Engineer: The nanobody covers a patch of helices and adjoining loops on a bacterial DUF5329 domain-containing protein.

The target sequence is MLMILSFHTSCFAGTTEEIASLLLFVEQSGCTFIRNGKHYDAPEARKHIAKKYNYFKDRIHTAEEFIHYSATKSTMSGQPYRVVCNGEGMTSSDWLLAELDKVRTTILEEDHETPDNNTDD

The starting binder is QVQLVESGGGLVQAGGSLRLSCAASGSDFPYIAMGWYRQAPGKQRELVAAIDFDGNIKYADSVKGRFTISRDNAKNTVYLQMNSLKPGDTAVYYCNLRTETPRGTLDYWGQGTQVTVSS

In silico complex, binder last:
């Protein structure tokens, strides 16, 4: 049995915690966010993503769905959101999916620091 | 099944007004935008006006100041008030509903309503 902490019903990060981590990552990034050719700072981007999250809440059951519905593209134009960090740009979707992978990999490595049978990912 | 019920088209003299209405129902997926497109004979369908779930509005340059889009969220109905109509506004006007699914964006279209503006 893998117990990270004993004060919740779950011993690993759930969807709610993954989404919270992604929102915090956006807020603390210091990156520039581009929607429909306009530039926004990280707190503005976090606020906008959170508004979309609230609108799509009933459809969001995974962190991937959160990224898809809340942080991927403009509702008006369909144009992908972009992020620029230290002069390097990529889509917001790819940027957040990469962070999600890091969150999940770190949790798995901490839970299975010794060799065991849970190495499939 | 998605249903888009359009009304309000017709024949009007240049300088006149018409109000289009479109009610949407039956989608299993969230509505992210509604709007109006138009198509004149021999031309591609073009955006006229759209309003998203957050209330952001976009107009074609050719209609700014003359057309006003609005939405009744309780009825999932979008309206287009068309003032100062010109013969160049003559087209079939289509209601559009945009939804978001896990696989991407889906657009639904009404049957179209004819707007004819005579000189």
């Amino acid at each position: 049995m893998l117990m990270i902490l004993s004060f919740h019903t779950s011993c690993f990060a759930g969807t709610t915690e993954e989404i919270a981590s992604l929102l915090l990552f956006v807020e603390q990034s210091g990156c520039t966010f581009i929607r429909n050719g306009k530039h926004y700072d990280a707190p503005e981007a976090r606020k906008h993503i959170a508004k979309k999250y609230n609108y799509f809440k009933d459809r969001i059951h995974t962190a991937e769905e959160f990224i898809h519905y809340s942080a991927t593209k403009s509702t008006m134009s369909g144009q992908p959101y972009r992020v620029v960090c230290n002069g390097e740009g990529m889509t917001s979707s790819d940027w957040l999916l990469a962070e999600l992978d890091k969150v999940r990999t770190t949790i798995l490595e901490e839970d299975h620091e010794t060799p065991d049978n849970n190495t499939d990912d | 099944q998605v249903q888009l019920v359009e009304s309000g088209g017709g024949l009007v003299q240049a300088g006149g007004s018409l109000r289009l209405s479109c009610a949407a129902s039956g989608s299993d997926f969230p509505y992210i935008a509604m709007g109006w497109y138009r198509q004149a004979p021999g031309k591609q369908r073009e955006l006229v006006a759209a309003i998203d779930f957050d209330g952001n509005i976009k107009y074609a340059d050719s209609v700014k100041g003359r057309f006003t889009i609005s939405r009744d969220n309780a009825k999932n109905t979008v309206y287009l008030q068309m003032n100062s109509l010109k013969p160049g506004d003559t087209a079939v006007y289509y209601c559009n509903l945009r939804t978001e699914t896990p696989r991407g964006t889906l657009d639904y279209w009404g049957q179209g309503t004819q707007v004819t503006v005579s000189s």

What is that surface like?

Analyst: It mixes aromatic and charged side chains. The target's K51, K52, Y55, F56, R59, H68 and Y69 lie in helices, and K73, T75 and M76 in a loop. Numbering is sequential along each chain, without an antibody scheme. None of these binders has been made or assayed, so structures and binding effects are all predictions.

Engineer: What does T to D at position 101, in the binder's CDR3, do?

Analyst: It is computed to be strongly unfavorable. T101 makes a backbone hydrogen bond to target H68, whereas the variant has no reliable placement, leaving the cause unclear. The start remains the running best.

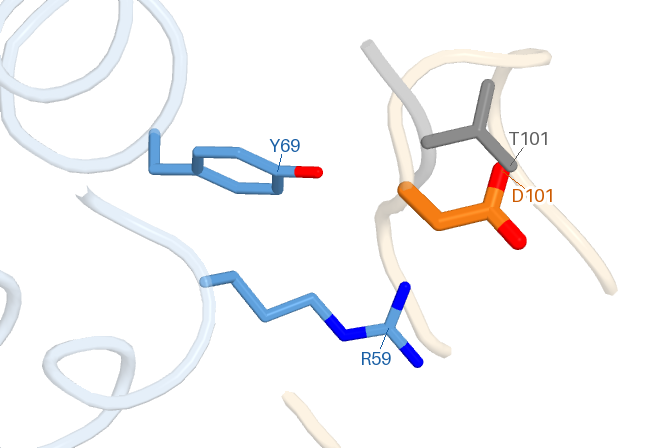
T to D at position 101 is shown near target R59 and Y69, with the old side chain gray, the new orange and target residues blue. Only one of the repeated predictions is pictured each time, with dashes for its possible hydrogen bonds; the text counts only contacts that most of the models share.

Engineer: What about P to V at position 30, Y to P at 31, A to V at 33 and K to D at 58?

Analyst: The set is computed to be neutral. In CDR1, V30 adds target Y55 to its contacts with F56 and R59, P31 keeps the backbone bond to Y55, and V33 settles against T75 and M76. Binder position 58 stays peripheral. Despite the extra packing, nothing carries forward.

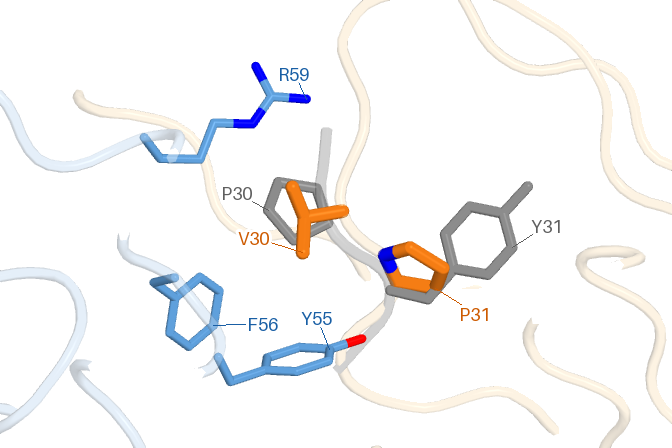
P to V at position 30 and Y to P at 31 appear with target Y55, F56 and R59.

Engineer: And P to K at position 30, Y to P at 31, A to V at 33 and P to M at 102?

Analyst: This design is computed to be favorable and becomes the running best. K30 lies along target Y55 and F56, hydrogen-bonds to Y55's backbone and forms a salt bridge with D58. M102 rests against target E65, H68 and Y69, where proline hardly reached. The previous design shared P31 and V33, so I suspect these two long side chains, though neither is isolated.

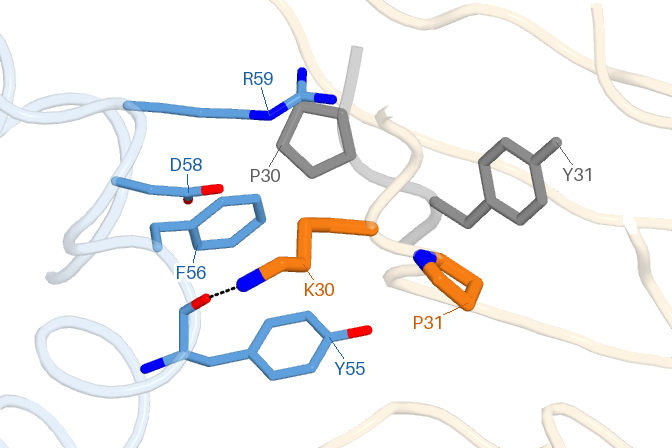
P to K at position 30 and Y to P at 31 appear with target Y55, F56, D58 and R59.

Engineer: How do F to M at position 53 and M to R at 102 fare?

Analyst: They are computed to be strongly unfavorable. In CDR2, M53 still touches target K52 and Y55, but without a ring. R102 trades packing and a backbone bond to target Y69 for a salt bridge with E65. Either replacement could be responsible.

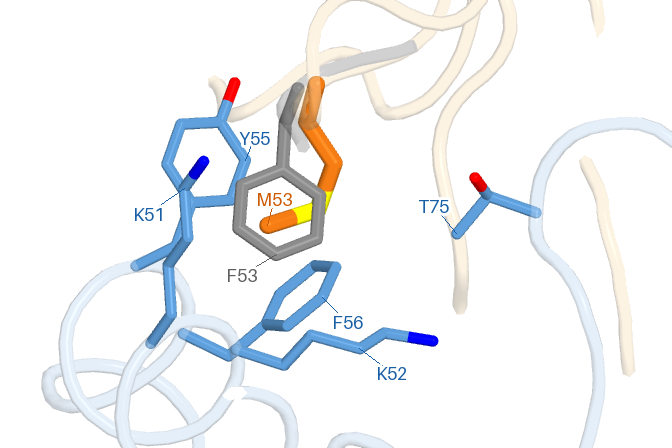
F to M at position 53 is drawn with target K51, K52, Y55, F56 and T75.

Engineer: What of V to P at position 33 with I to L at 51?

Analyst: The pair is computed to be unfavorable. P33 keeps target T75 and M76, and L51 remains marginal. However, binder I32 leaves target F56 and T75, and K30 loses its salt bridge, suggesting a disturbed CDR1.

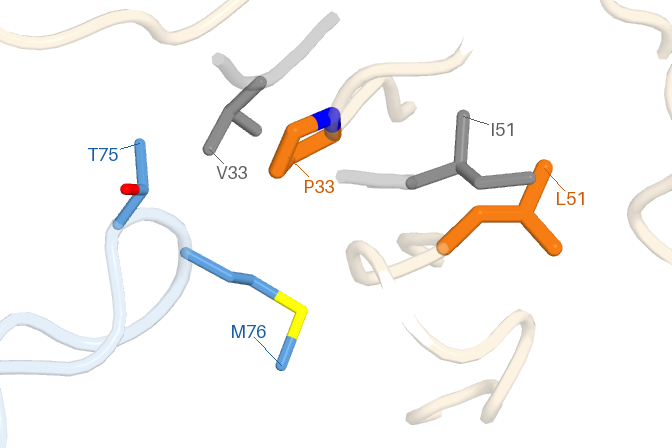
V to P at position 33 and I to L at 51 appear with target T75 and M76.

Engineer: Does E to D at position 100 matter?

Analyst: It is computed to be neutral. The shorter acid loses the hydrogen bond to target H68 but keeps Y69 packing and the K73 salt bridge, which may matter more.

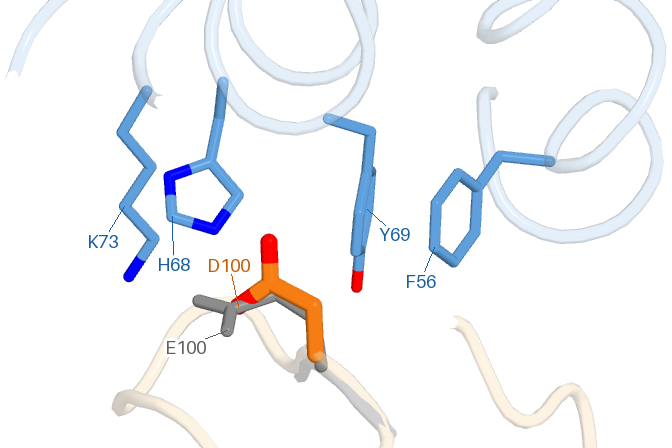
E to D at position 100 is drawn with target F56, H68, Y69 and K73.

Engineer: And V to S at position 33?

Analyst: Its effect is computed to be negligible. Serine gives up valine's packing on target T75 and M76, so that contact seems dispensable.

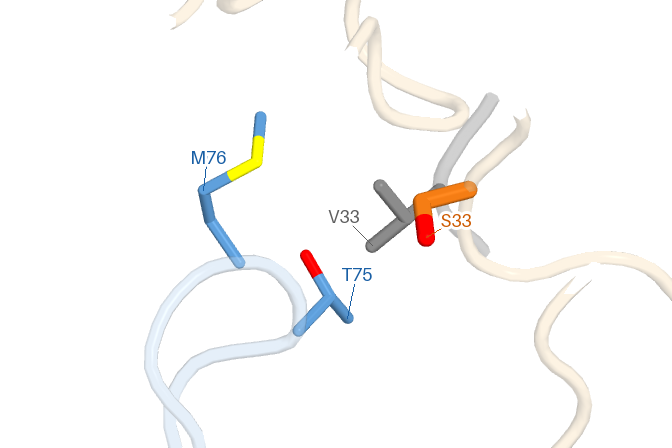
V to S at position 33 is shown beside target T75 and M76.

Engineer: What about F to V at position 53 with T to D at 101?

Analyst: That combination is computed to be unfavorable. The smaller V53 leaves target K51 and K52 for F56 and T75, retaining Y55. D101 loses the backbone bond to target H68, and the binder's K30 and D54 lose salt bridges. The blame cannot be divided.

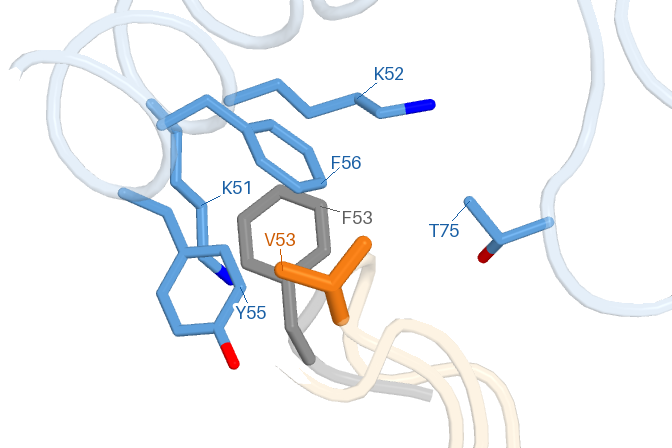
F to V at position 53 appears with target K51, K52, Y55, F56 and T75.

Engineer: How about D to Y at position 28 with V to P at 33?

Analyst: This is computed to be markedly unfavorable. Y28 exchanges a backbone bond to target R59 for packing on Y55, and P33 leaves M76. As in the earlier P33 design, binder I32 loses target F56 and K30 loses D58, so proline may distort this loop.

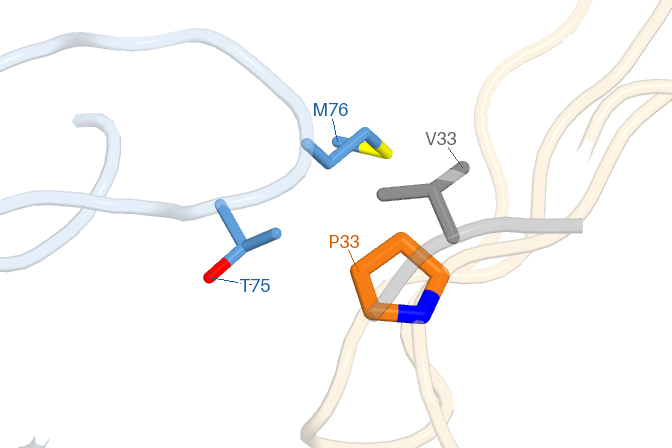
V to P at position 33 is drawn with target T75 and M76.

Engineer: What does F to D at position 53 do alone?

Analyst: It is computed to be strongly unfavorable. D53 gains a salt bridge with target K52 and touches F56, but abandons Y55, while binder K30 and D54 lose their salt bridges. An added charge apparently cannot replace the ring's broad nonpolar surface.

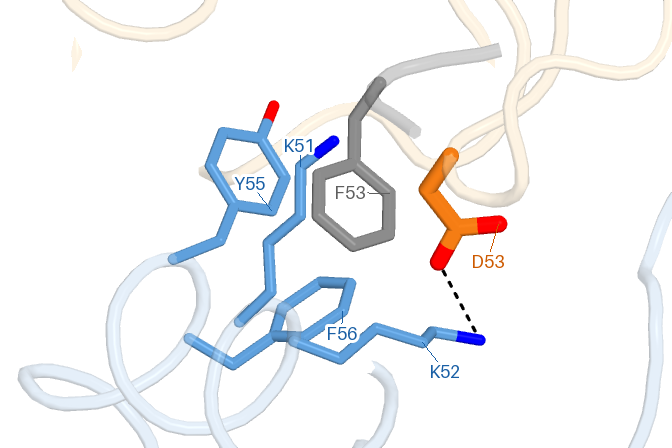
F to D at position 53 appears with target K51, K52, Y55 and F56.

Engineer: And P to Y at position 31 with I to W at 51?

Analyst: Together they are computed to be neutral. Y31 keeps the bond to target Y55, which uses the binder's backbone, and W51 finds no lasting contact where isoleucine only brushed target M76.

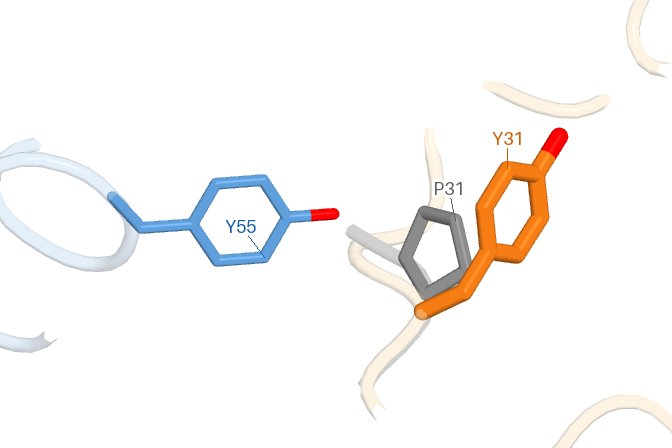
P to Y at position 31 is shown beside target Y55.

Engineer: What happens with R to F at position 98?

Analyst: The replacement is computed to be unfavorable. R98 only grazes target T75 and M76, F98 makes no stable contact, and binder K30's salt bridge disappears. The local contacts do little to explain the cost.

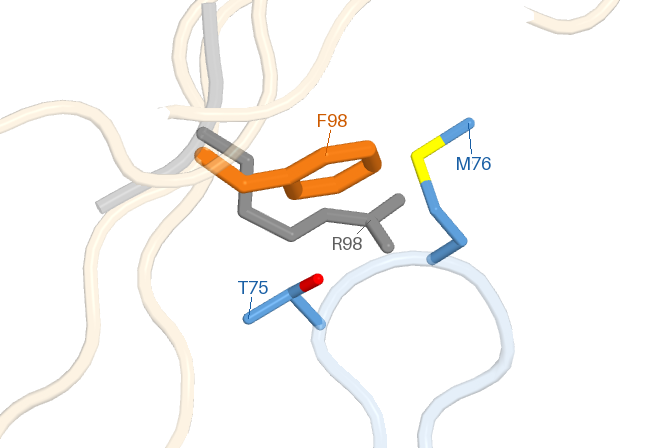
R to F at position 98 appears with target T75 and M76.

Engineer: What about A to M at position 50, D to T at 52, R to A at 98 and E to T at 100?

Analyst: The group is computed to be strongly unfavorable. The original residues touch target T75, M76, H68, Y69 and K73, but the variant has no dependable binding position, and no single cause can be picked out.

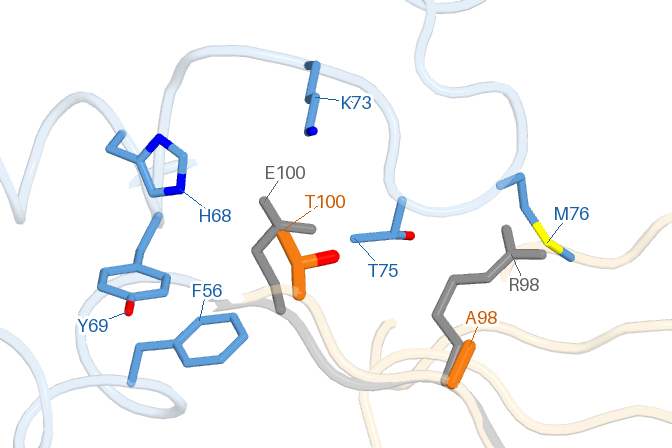
E to T at position 100 and R to A at 98 are laid onto the earlier design's pose, beside target F56, H68, Y69, K73, T75 and M76.

Engineer: And D to P at position 52 with T to D at 101?

Analyst: This pair is computed to be favorable, and both replacements enter the running best. P52 keeps packing on target M76, while binder D54 takes over the hydrogen bond to T75 and F53 gains F56. D101 keeps the backbone bond to target H68. Proline may reshape CDR2 helpfully, but given its earlier showing, D101 seems to depend on context.

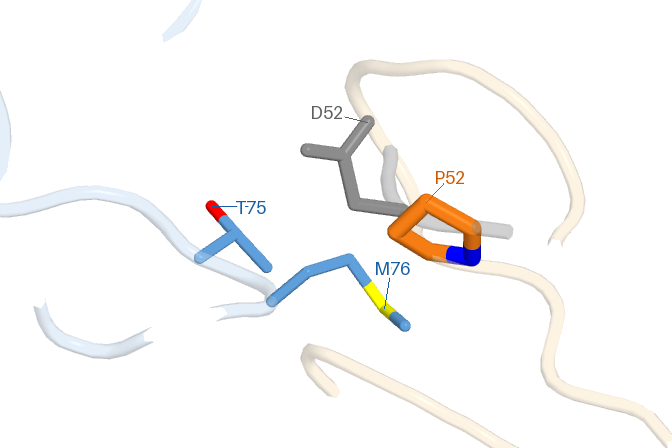
D to P at position 52 is drawn with target T75 and M76.

Engineer: How does M to L at position 102 compare?

Analyst: It is computed to be neutral. Leucine preserves methionine's contacts with target E65, H68 and Y69, suggesting that either nonpolar chain serves.

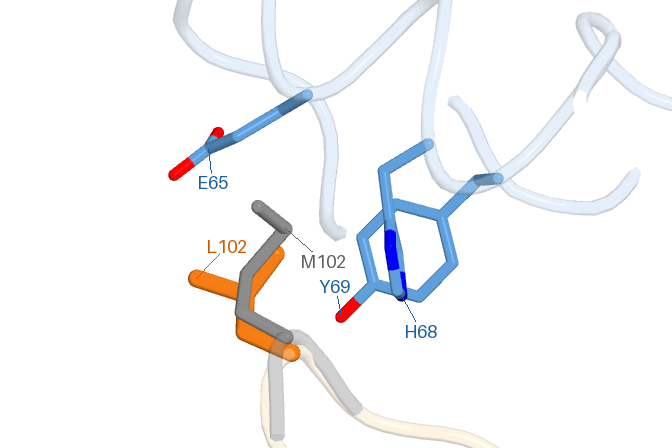
M to L at position 102 appears with target E65, H68 and Y69.

Engineer: What about F to G at position 29?

Analyst: It is computed to be favorable and joins the running best. Both residues scarcely reach target R59. Binder T105 gains a hydrogen bond to target K73, while D28 loses a salt bridge with R59. Glycine might relax CDR1, but the contacts leave this unsettled.

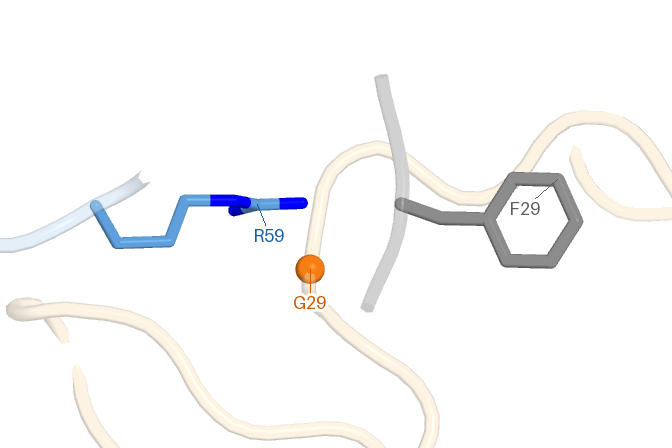
F to G at position 29 is shown near target R59.

Engineer: And I to Y at position 32 with F to Y at 53?

Analyst: They are computed to be strongly unfavorable. Y32 spreads from target F56 and T75 onto K52 and Y55, while Y53 retains only Y55 from that same patch. The two rings may compete for space.

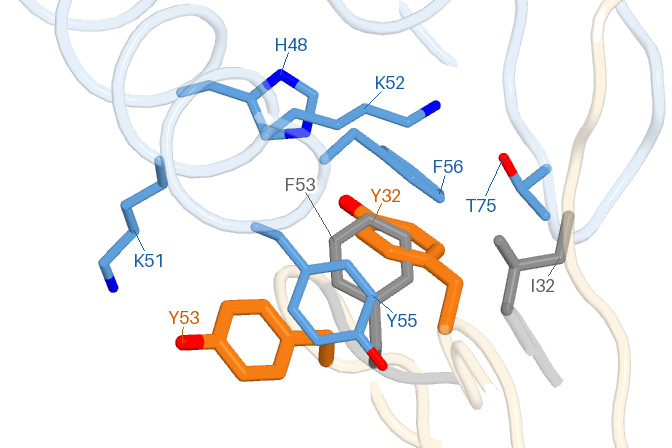
I to Y at position 32 and F to Y at 53 appear with target H48, K51, K52, Y55, F56 and T75.

Engineer: What does P to G at position 31 do?

Analyst: It is computed to be strongly unfavorable. P31 bonds through its backbone to target Y55, but the glycine variant cannot be placed reliably. Since proline and tyrosine both serve here, glycine may leave the loop too flexible, especially near G29.

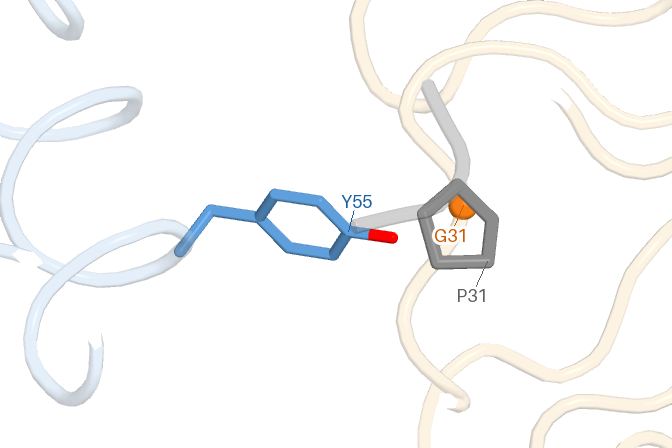
P to G at position 31 is shown beside target Y55.

Engineer: Which design is best overall?

Analyst: The one carrying G29, K30, P31, V33, P52, D101 and M102. It is computed to be far more favorable than the start, with a confidently modelled interface.

Its sequence is QVQLVESGGGLVQAGGSLRLSCAASGSDGKPIVMGWYRQAPGKQRELVAAIPFDGNIKYADSVKGRFTISRDNAKNTVYLQMNSLKPGDTAVYYCNLRTEDMRGTLDYWGQGTQVTVSS

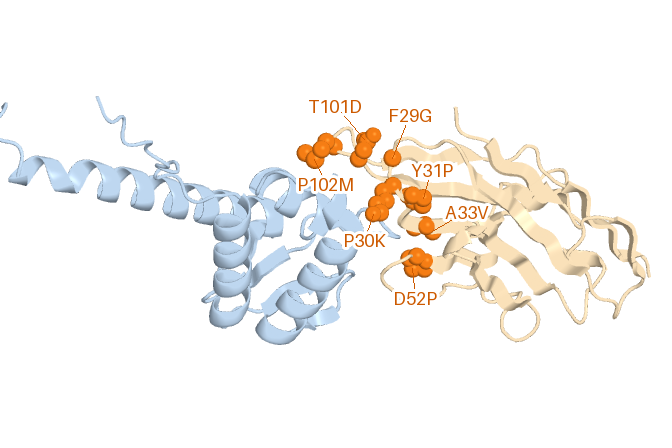
The final complex shows the target in pale blue, the binder in pale orange and side chains differing from the start as orange spheres.

Engineer: So what does this target want from a binder?

Analyst: The predictions favor nonpolar cover for target Y55, F56, T75 and M76, supplied by binder I32, F53 and P52. They also favor K30 reaching target D58, an acid at 100 facing target K73, and methionine or leucine at 102 against target H68 and Y69. Keep R98 and the small G29. Avoid glycine at 31 and trading nonpolar packing for charge at 53, and treat proline at 33, tyrosines at both 32 and 53, and D101 without P52 with caution.